An arginine in a surface loop marks one edge of this site, on a PAS domain-containing protein from a Rhodospirillaceae bacterium. Beside it, small and nonpolar side chains from the target's helices and strands form a patch with charged residues around its rim. The binder is an 84-residue helical minibinder. Every structure and every effect on binding described here is computed, not measured.

The target's sequence is: MIDLKECAKSLEDAPNCLEFLQAWMRWRGEKLIASASSVRPEELGTTLDELAVLEYQPPGAVNFRLAGATQVHMMNRPLRGENLMDLTAPSDYEGRLSIARNTTSYPCGLLATWTASQASELMSPMCTLLLPVLPPVSEGPVRLYVAVDRLADLPKRNYEPLKTYPTPGERIYVDLGHGAPSDEDDFQQPPRQIAC

The starting binder's sequence is: MKLREFFKDLDDEERLNAIRVLIFYIQEDYDPDGEDEEEFTEQMDKIVKAFIRVLDNPSDENWEKLFDLLEDLLEVFEKYRRRR

Backbone model:
Amino acid sequence: MIDLKECAKSLEDAPNCLEFLQAWMRWRGEKLIASASSVRPEELGTTLDELAVLEYQPPGAVNFRLAGATQVHMMNRPLRGENLMDLTAPSDYEGRLSIARNTTSYPCGLLATWTASQASELMSPMCTLLLPVLPPVSEGPVRLYVAVDRLADLPKRNYEPLKTYPTPGERIYVDLGHGAPSDEDDFQQPPRQIAC
Amino acid sequence: MKLREFFKDLDDEERLNAIRVLIFYIQEDYDPDGEDEEEFTEQMDKIVKAFIRVLDNPSDENWEKLFDLLEDLLEVFEKYRRRR
């Protein structure tokens, strides 16, 4: 696991994830995690196109509540109301459920890298930051906000649909002040900083 | 008041940002059941596609299509809110 300072340092080349982290920290203020009632989407600008909101519904659903326009375009599907687990390779099924369970229960964040191919055969390395947000009412599930950056030497605006679903790379939990899973419990000992 | 009149004095960047925020809040507040969920999802999909077309080519035609779809969505959203 890493802390918020280490997480921000890892995001030097991931402007959407960094802007999201900084906004999320402003929204939470002195609290452990942000609340949906404190979220200010107008602070995100174009980062909203690269954002998704999901809900973990135990034991096995991670449902999209909403997705930004670029996410819908890249996945070539509406996303809203769909279960992320139906879009997940069987080999990564338990990994994604563990992430949803851990990020909602500690709570904690997740910093991850991914690789995907686009229709033009370009490899698209990606960085994602997942952070928990309390529902606007006291009785809803914890929401998972996810920001995405497409890394490397791609054209500034590449909206081509993905050819395949992303292959997972490195994953590291982000300690928000209430702990996070040890790397031995869910992942190999990750680096203290993920290159994004 | 029509949606176009609300946006008439904004430039394209301001309009796009306002639309991003609008559809974010609508999706956050709108939690429909059954048949309403299908209609809402279909309308959102159309809006996202029209939004991407404006990002790629901000012609008057593409803007008009986006505004028409946003107005349709707001009518659906208002009916949903009154039932709740």

That arginine is the target's R80. The binder's second helix lies over the target's P41, L48 and L66, and its third helix over A69, V72 and P78. Each variant is made from the best design so far, the template, and compared with it.

What happens with D45->M and I52->F together, when the binder's D45 rests on the target's P78 and its I52 on A69 and H73? The result is a large predicted loss. No reliable pose emerges. A phenylalanine ring may be too bulky against the target's helix, but the two substitutions cannot be separated here.

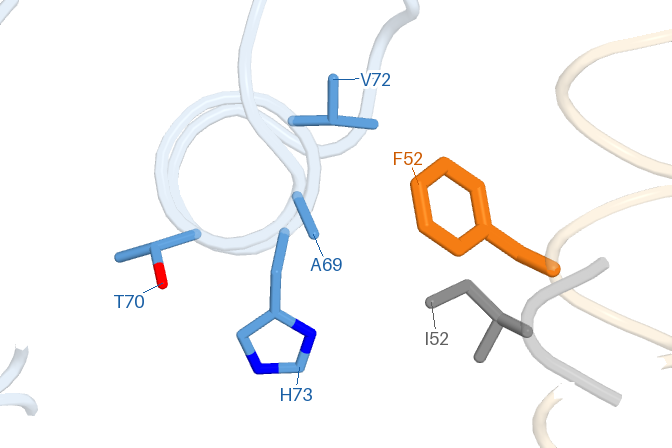
I52->F near the target's A69, V72 and H73, with the old side chain in gray, the new one in orange and target residues in blue. The close-ups each come from a single predicted structure, whose polar contacts are dashed; the description keeps to bonds found in a majority of the models.

The binder's F40 lies against the target's R80, so what does adding a hydroxyl with F40->Y do? It brings a predicted gain, and this variant becomes the template. Y40 still lies against R80. Elsewhere, the binder's Q27 gains a hydrogen bond to the backbone of the target's A67, while F24 loses touch with V39 and Y145. Tyrosine may suit a partly exposed spot beside an arginine, though the benefit could also come from the small change in seating.

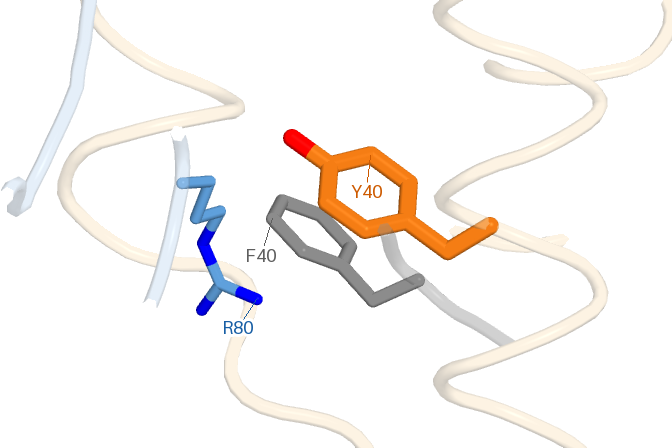
F40->Y beside the target's R80.

How does the binder fare with E28->Y and I52->V, given that E28 now forms salt bridges with the target's R65 and R143, and I52 touches H73 and Y159? The predicted loss is large. Y28 reaches P136, R143 and Y145 and hydrogen-bonds to Y145 and, through backbone, to R65, but V52 has no lasting contact. The Q27 bond to A67 goes, as do the contacts of the binder's D31 with R80 and T41 with P78. The ring may displace the binder, or valine may fall short.

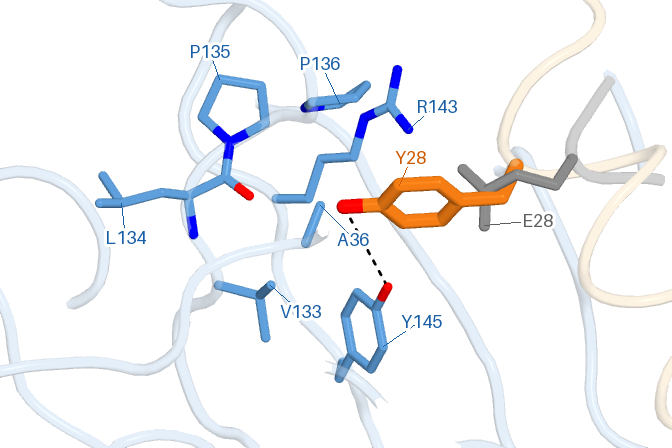
E28->Y among the target's P136, R143 and Y145.

What about E28->P with F51->Y, which alters the same salt-bridging glutamate and a ring that sits on the target's D49 and A69? This pair gives a large predicted loss, and the binder finds no dependable placement. Proline can disrupt a helix and the added hydroxyl may have no room, so either could be responsible.

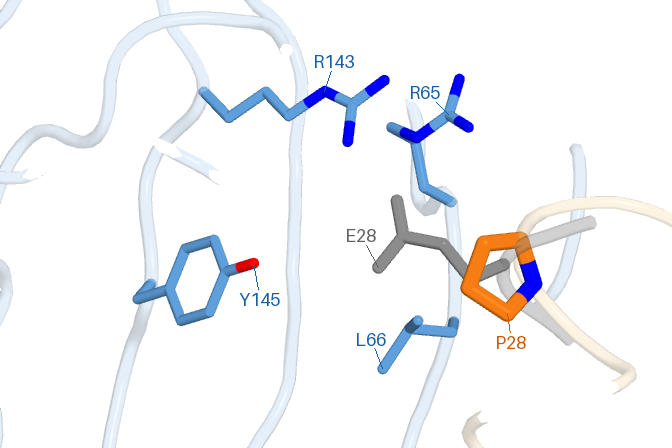
E28->P laid onto the earlier design's pose, near the target's R65, L66 and R143.

The binder's L55 only grazes the target's D49 and Y159; does L55->T matter? It does, with a large predicted loss. T55 holds no steady contact, the Q27 bond to A67 and the E28 bridge to R65 disappear, and F24 regains V39. Leucine's faint contacts do not explain so big an effect. It may support the binder's own helices, a job less suited to polar, beta-branched threonine.

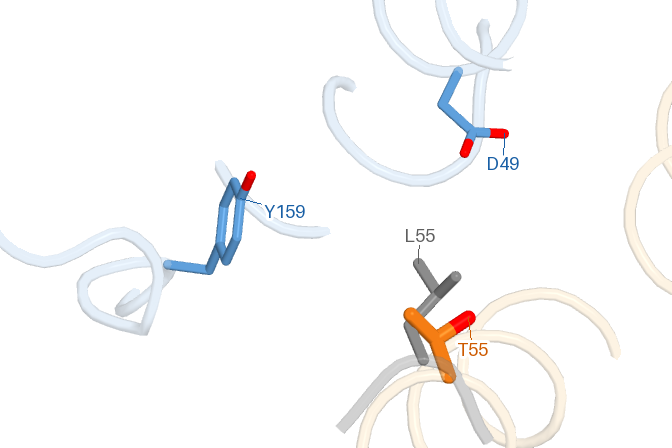
L55->T near the target's D49 and Y159.

Is there room for V21->R and V48->M, where the binder's V21 meets the target's P41 and E42, and its V48 meets A69 and V72? A large loss is predicted. The complex has no trustworthy arrangement. Both substitutions put long chains where compact ones fit, so crowding is plausible, despite the acidic E42 near the new arginine.

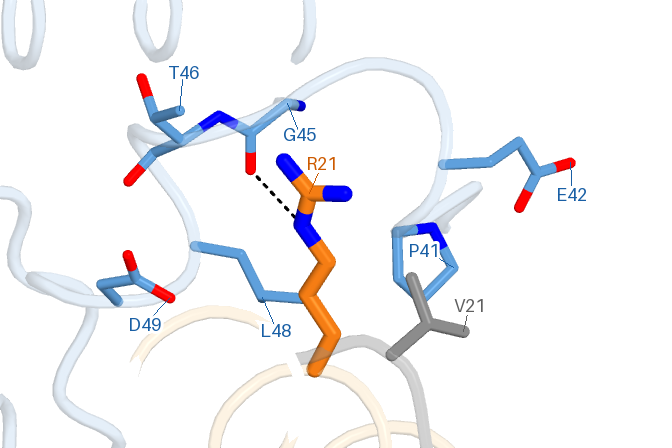
V21->R near the target's P41, E42 and D49.

Since the binder's F51 rests on A69 and the acidic D49 of the target, what follows from F51->R? The variant suffers a large predicted loss. R51 does form a salt bridge with D49, but it leaves A69, and E28 loses its bridge to R65. The new charge pair apparently cannot replace a nonpolar ring, which may also help hold the binder's core together.

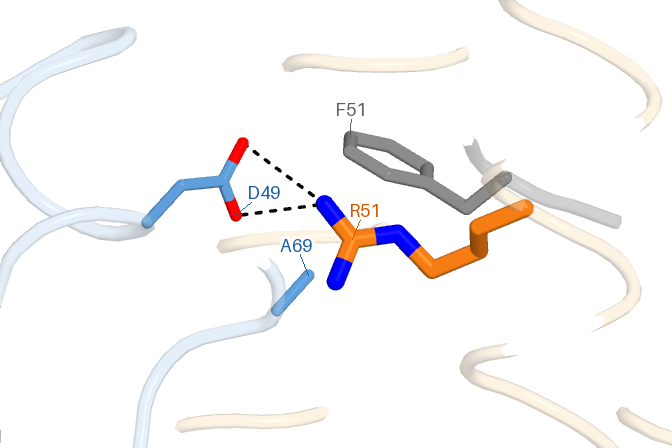
F51->R beside the target's D49 and A69.

What comes of E28->I and D45->M, with E28 bridging to the target's R65 and R143, and D45 holding no steady contact in this template? Together they yield a predicted gain and form the new template. I28 lies on L66 and makes a backbone hydrogen bond to R65. M45 spreads across V72, R77 and P78, and the binder's F24 recovers Y145. Nonpolar packing seems to outweigh the exposed salt bridges, although neither substitution can take the credit alone. M45's presence here also casts suspicion on I52->F in the first variant.

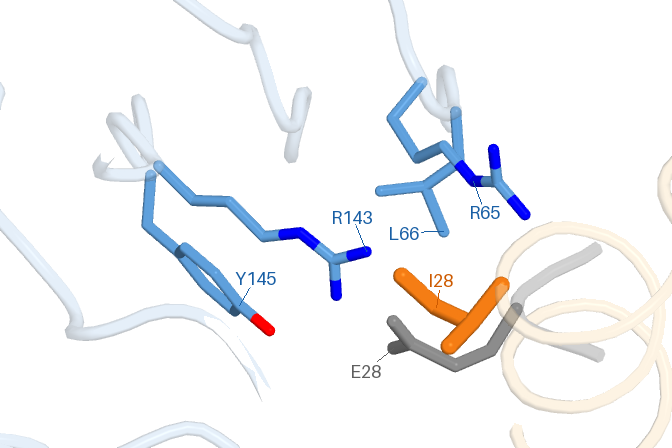
E28->I near the target's R65, L66, R143 and Y145.

The binder's T41 touches the target's P78, so what does the larger side chain of T41->Y offer? There is essentially no predicted change, and the template stays. Y41 keeps P78 and hydrogen-bonds to the backbone of R80. M45 picks up N76, while I52 lets go of Y159. These small exchanges may cancel out.

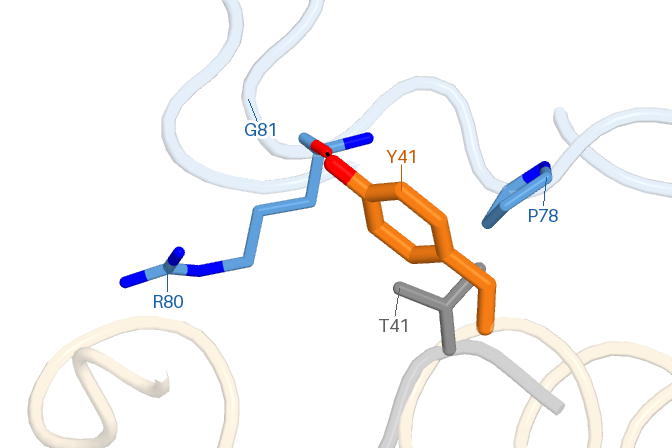
T41->Y beside the target's P78, R80 and G81.

What is the effect of E38->K and V48->I, when the binder's E38 has no regular partner on the target and its V48 covers A69, V72 and H73? The prediction is about level, so neither is kept. K38 also stays clear of the target, and I48 retains A69 and V72 but not H73. Position 48 seems to accept a slightly larger branched side chain.

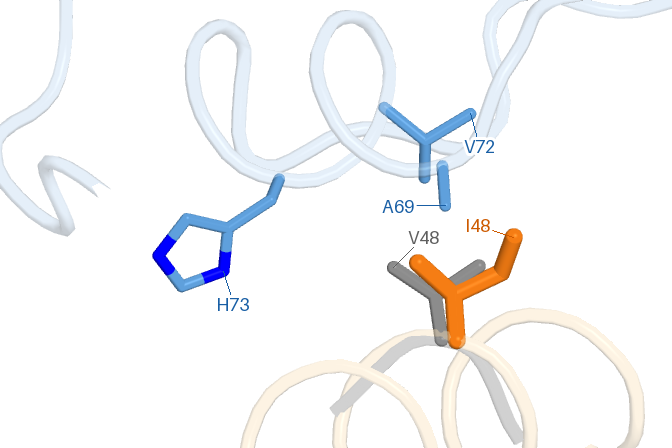
V48->I against the target's A69, V72 and H73.

How do M45->E and F51->M play out, with M45 lying across the target's V72, R77 and P78, and F51 on D49 and A69? They produce a large predicted loss. E45 just brushes P78 and forms no bridge with R77, while M51 keeps no firm contact. The binder's I28 moves from L66 to V53, and the Q27 bond to A67 and the D31 bridge to R80 are lost. Weakening two packing positions on one helix probably unsettles the whole interface.

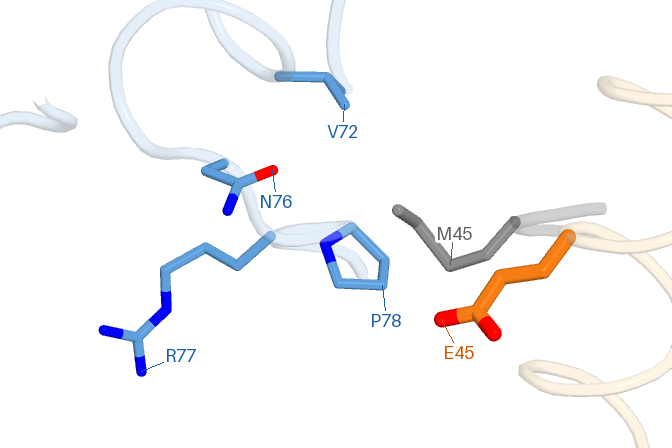
M45->E near the target's V72, R77 and P78.

What should we expect from F24->V with L55->H, where the binder's F24 nestles among the target's P41, L48, L66 and Y145, and L55 skims D49, R157 and Y159? The outcome is a large predicted loss. No convincing pose remains to show which substitution matters more.

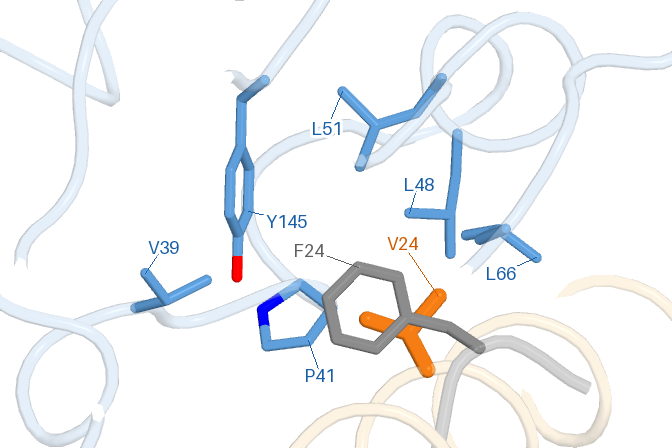
F24->V among the target's P41, L48, L66 and Y145.

And what does F24->V do alone, taking the ring away from those same four target residues? It registers as neither a predicted gain nor a loss, and is not carried forward. The binder adopts a different pose, however, with V24 on L66 and R80, so valine is not simply doing phenylalanine's job. The comparison implicates L55->H in the previous loss, either by itself or in combination with V24.

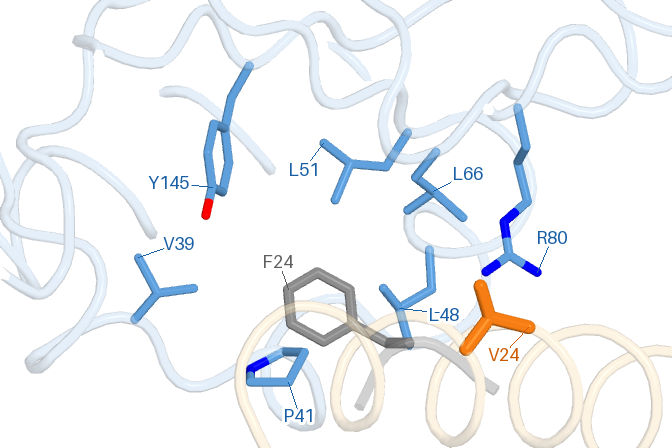
F24->V with the target's P41, L48, L66, R80 and Y145.

The binder's R20 runs along the target's T46, L48 and D49 and forms a salt bridge with D49; how does R20->N compare? It gives a clear predicted loss. N20 touches L48 and hydrogen-bonds to D49. The binder's N17, Y25 and D56 find new contacts with G45, E42 and K156, but F24 loses L48, D31 loses R80 and I52 loses Y159. A short, neutral amide probably cannot match arginine's reach and charge.

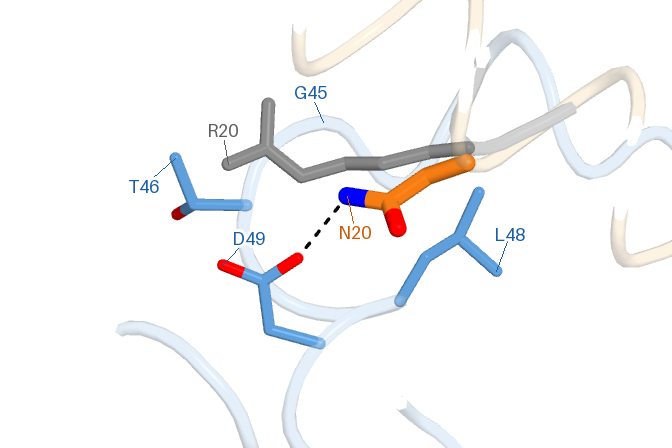
R20->N near the target's T46, L48 and D49.

What does F24->Y do to the ring seated among the target's P41, L48, L66 and Y145? Predicted binding is about unchanged, and the template stands. Again the pose differs, with Y24 now against R80. Both replacements move the binder, which suggests that phenylalanine specifies this particular seating, even though other seatings fare similarly.

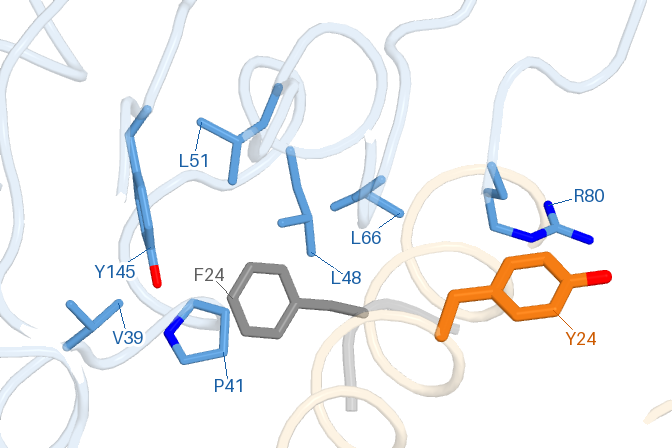
F24->Y with the target's L48, L66, R80 and Y145.

Where do R20->Q and D29->Y lead, when R20 holds the target's T46, L48 and D49, and the binder's D29 hardly reaches R65? They lead to a large predicted loss. Q20 touches L48 and D49 without a salt bridge, and Y29 remains only marginally in contact with R65. The missing charge fits the asparagine result, but a cost from Y29 cannot be excluded.

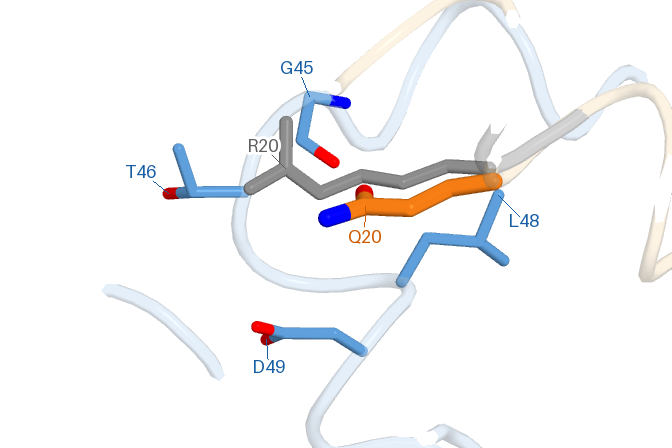
R20->Q near the target's T46, L48 and D49.

The binder's I28 lies on the target's L66 with a backbone hydrogen bond to R65, and its Y30 makes one to R80; what happens with I28->Y and Y30->R? The predicted loss is large, and the binder's position becomes uncertain. Tyrosine at 28 has now appeared in two losing pairs, so its bulk is suspect. R30 also brings positive charge toward an arginine-rich edge of the target.

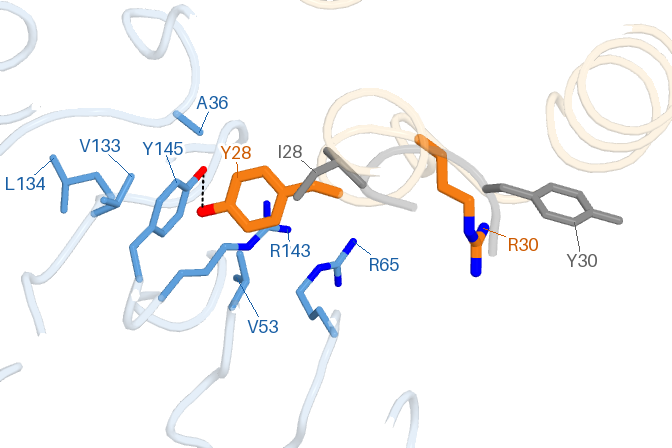
I28->Y and Y30->R, with the target's V53, R65, R143 and Y145.

What results from R20->Y and I28->L, which replace the partner of the target's D49 and the side chain resting on L66? This variant shows a large predicted loss. It has no credible pose to inspect. Losing arginine is the likelier cause, given the other variants at position 20, but leucine at 28 is never tested alone.

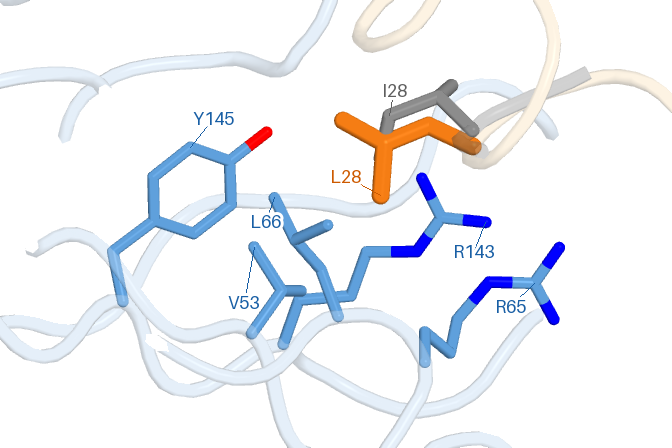
I28->L near the target's V53, R65 and L66.

The best design overall therefore carries E28->I, F40->Y and D45->M. It shows a predicted gain over the start, and its interface is modelled with confidence.

Its sequence is: MKLREFFKDLDDEERLNAIRVLIFYIQIDYDPDGEDEEEYTEQMMKIVKAFIRVLDNPSDENWEKLFDLLEDLLEVFEKYRRRR

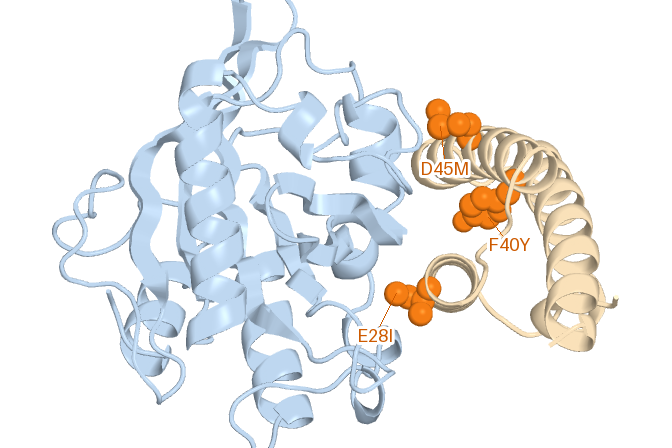
The final complex, with the target in pale blue, the binder in pale orange and the side chains that differ from the start as orange spheres.

What, then, does this target want from a binder? On the binder's second helix, the predictions favor arginine at 20, long enough to lie along the target's T46 and L48 and charged to pair with D49. They retain compact V21 and aromatic Y25 over P41. F24 fills the patch formed by P41, L48, L66 and Y145, and changing it alters the pose without improving it. Isoleucine at 28 on L66 is favored in combination with methionine at 45 across V72, R77 and P78.

Around the target's R80, the predictions favor tyrosine at 40, alongside the D31 salt bridge and the backbone hydrogen bonds from Q27 and Y30. Along the rest of the third helix they favor nonpolar side chains: valine or isoleucine at 48, phenylalanine at 51, isoleucine at 52 and leucine at 55, despite how little that leucine touches. Positions 38 and 41 look more forgiving.

The changes to avoid, on these predictions, are removing the charge at 20, replacing the ring at 51 and making 55 polar. Tyrosine or proline at 28, long side chains at 21 and 48, and a change of size at 52 are also suspect, though each is seen only in a pair. A new salt bridge or hydrogen bond does not by itself bring a predicted gain here, least of all when it costs nonpolar packing.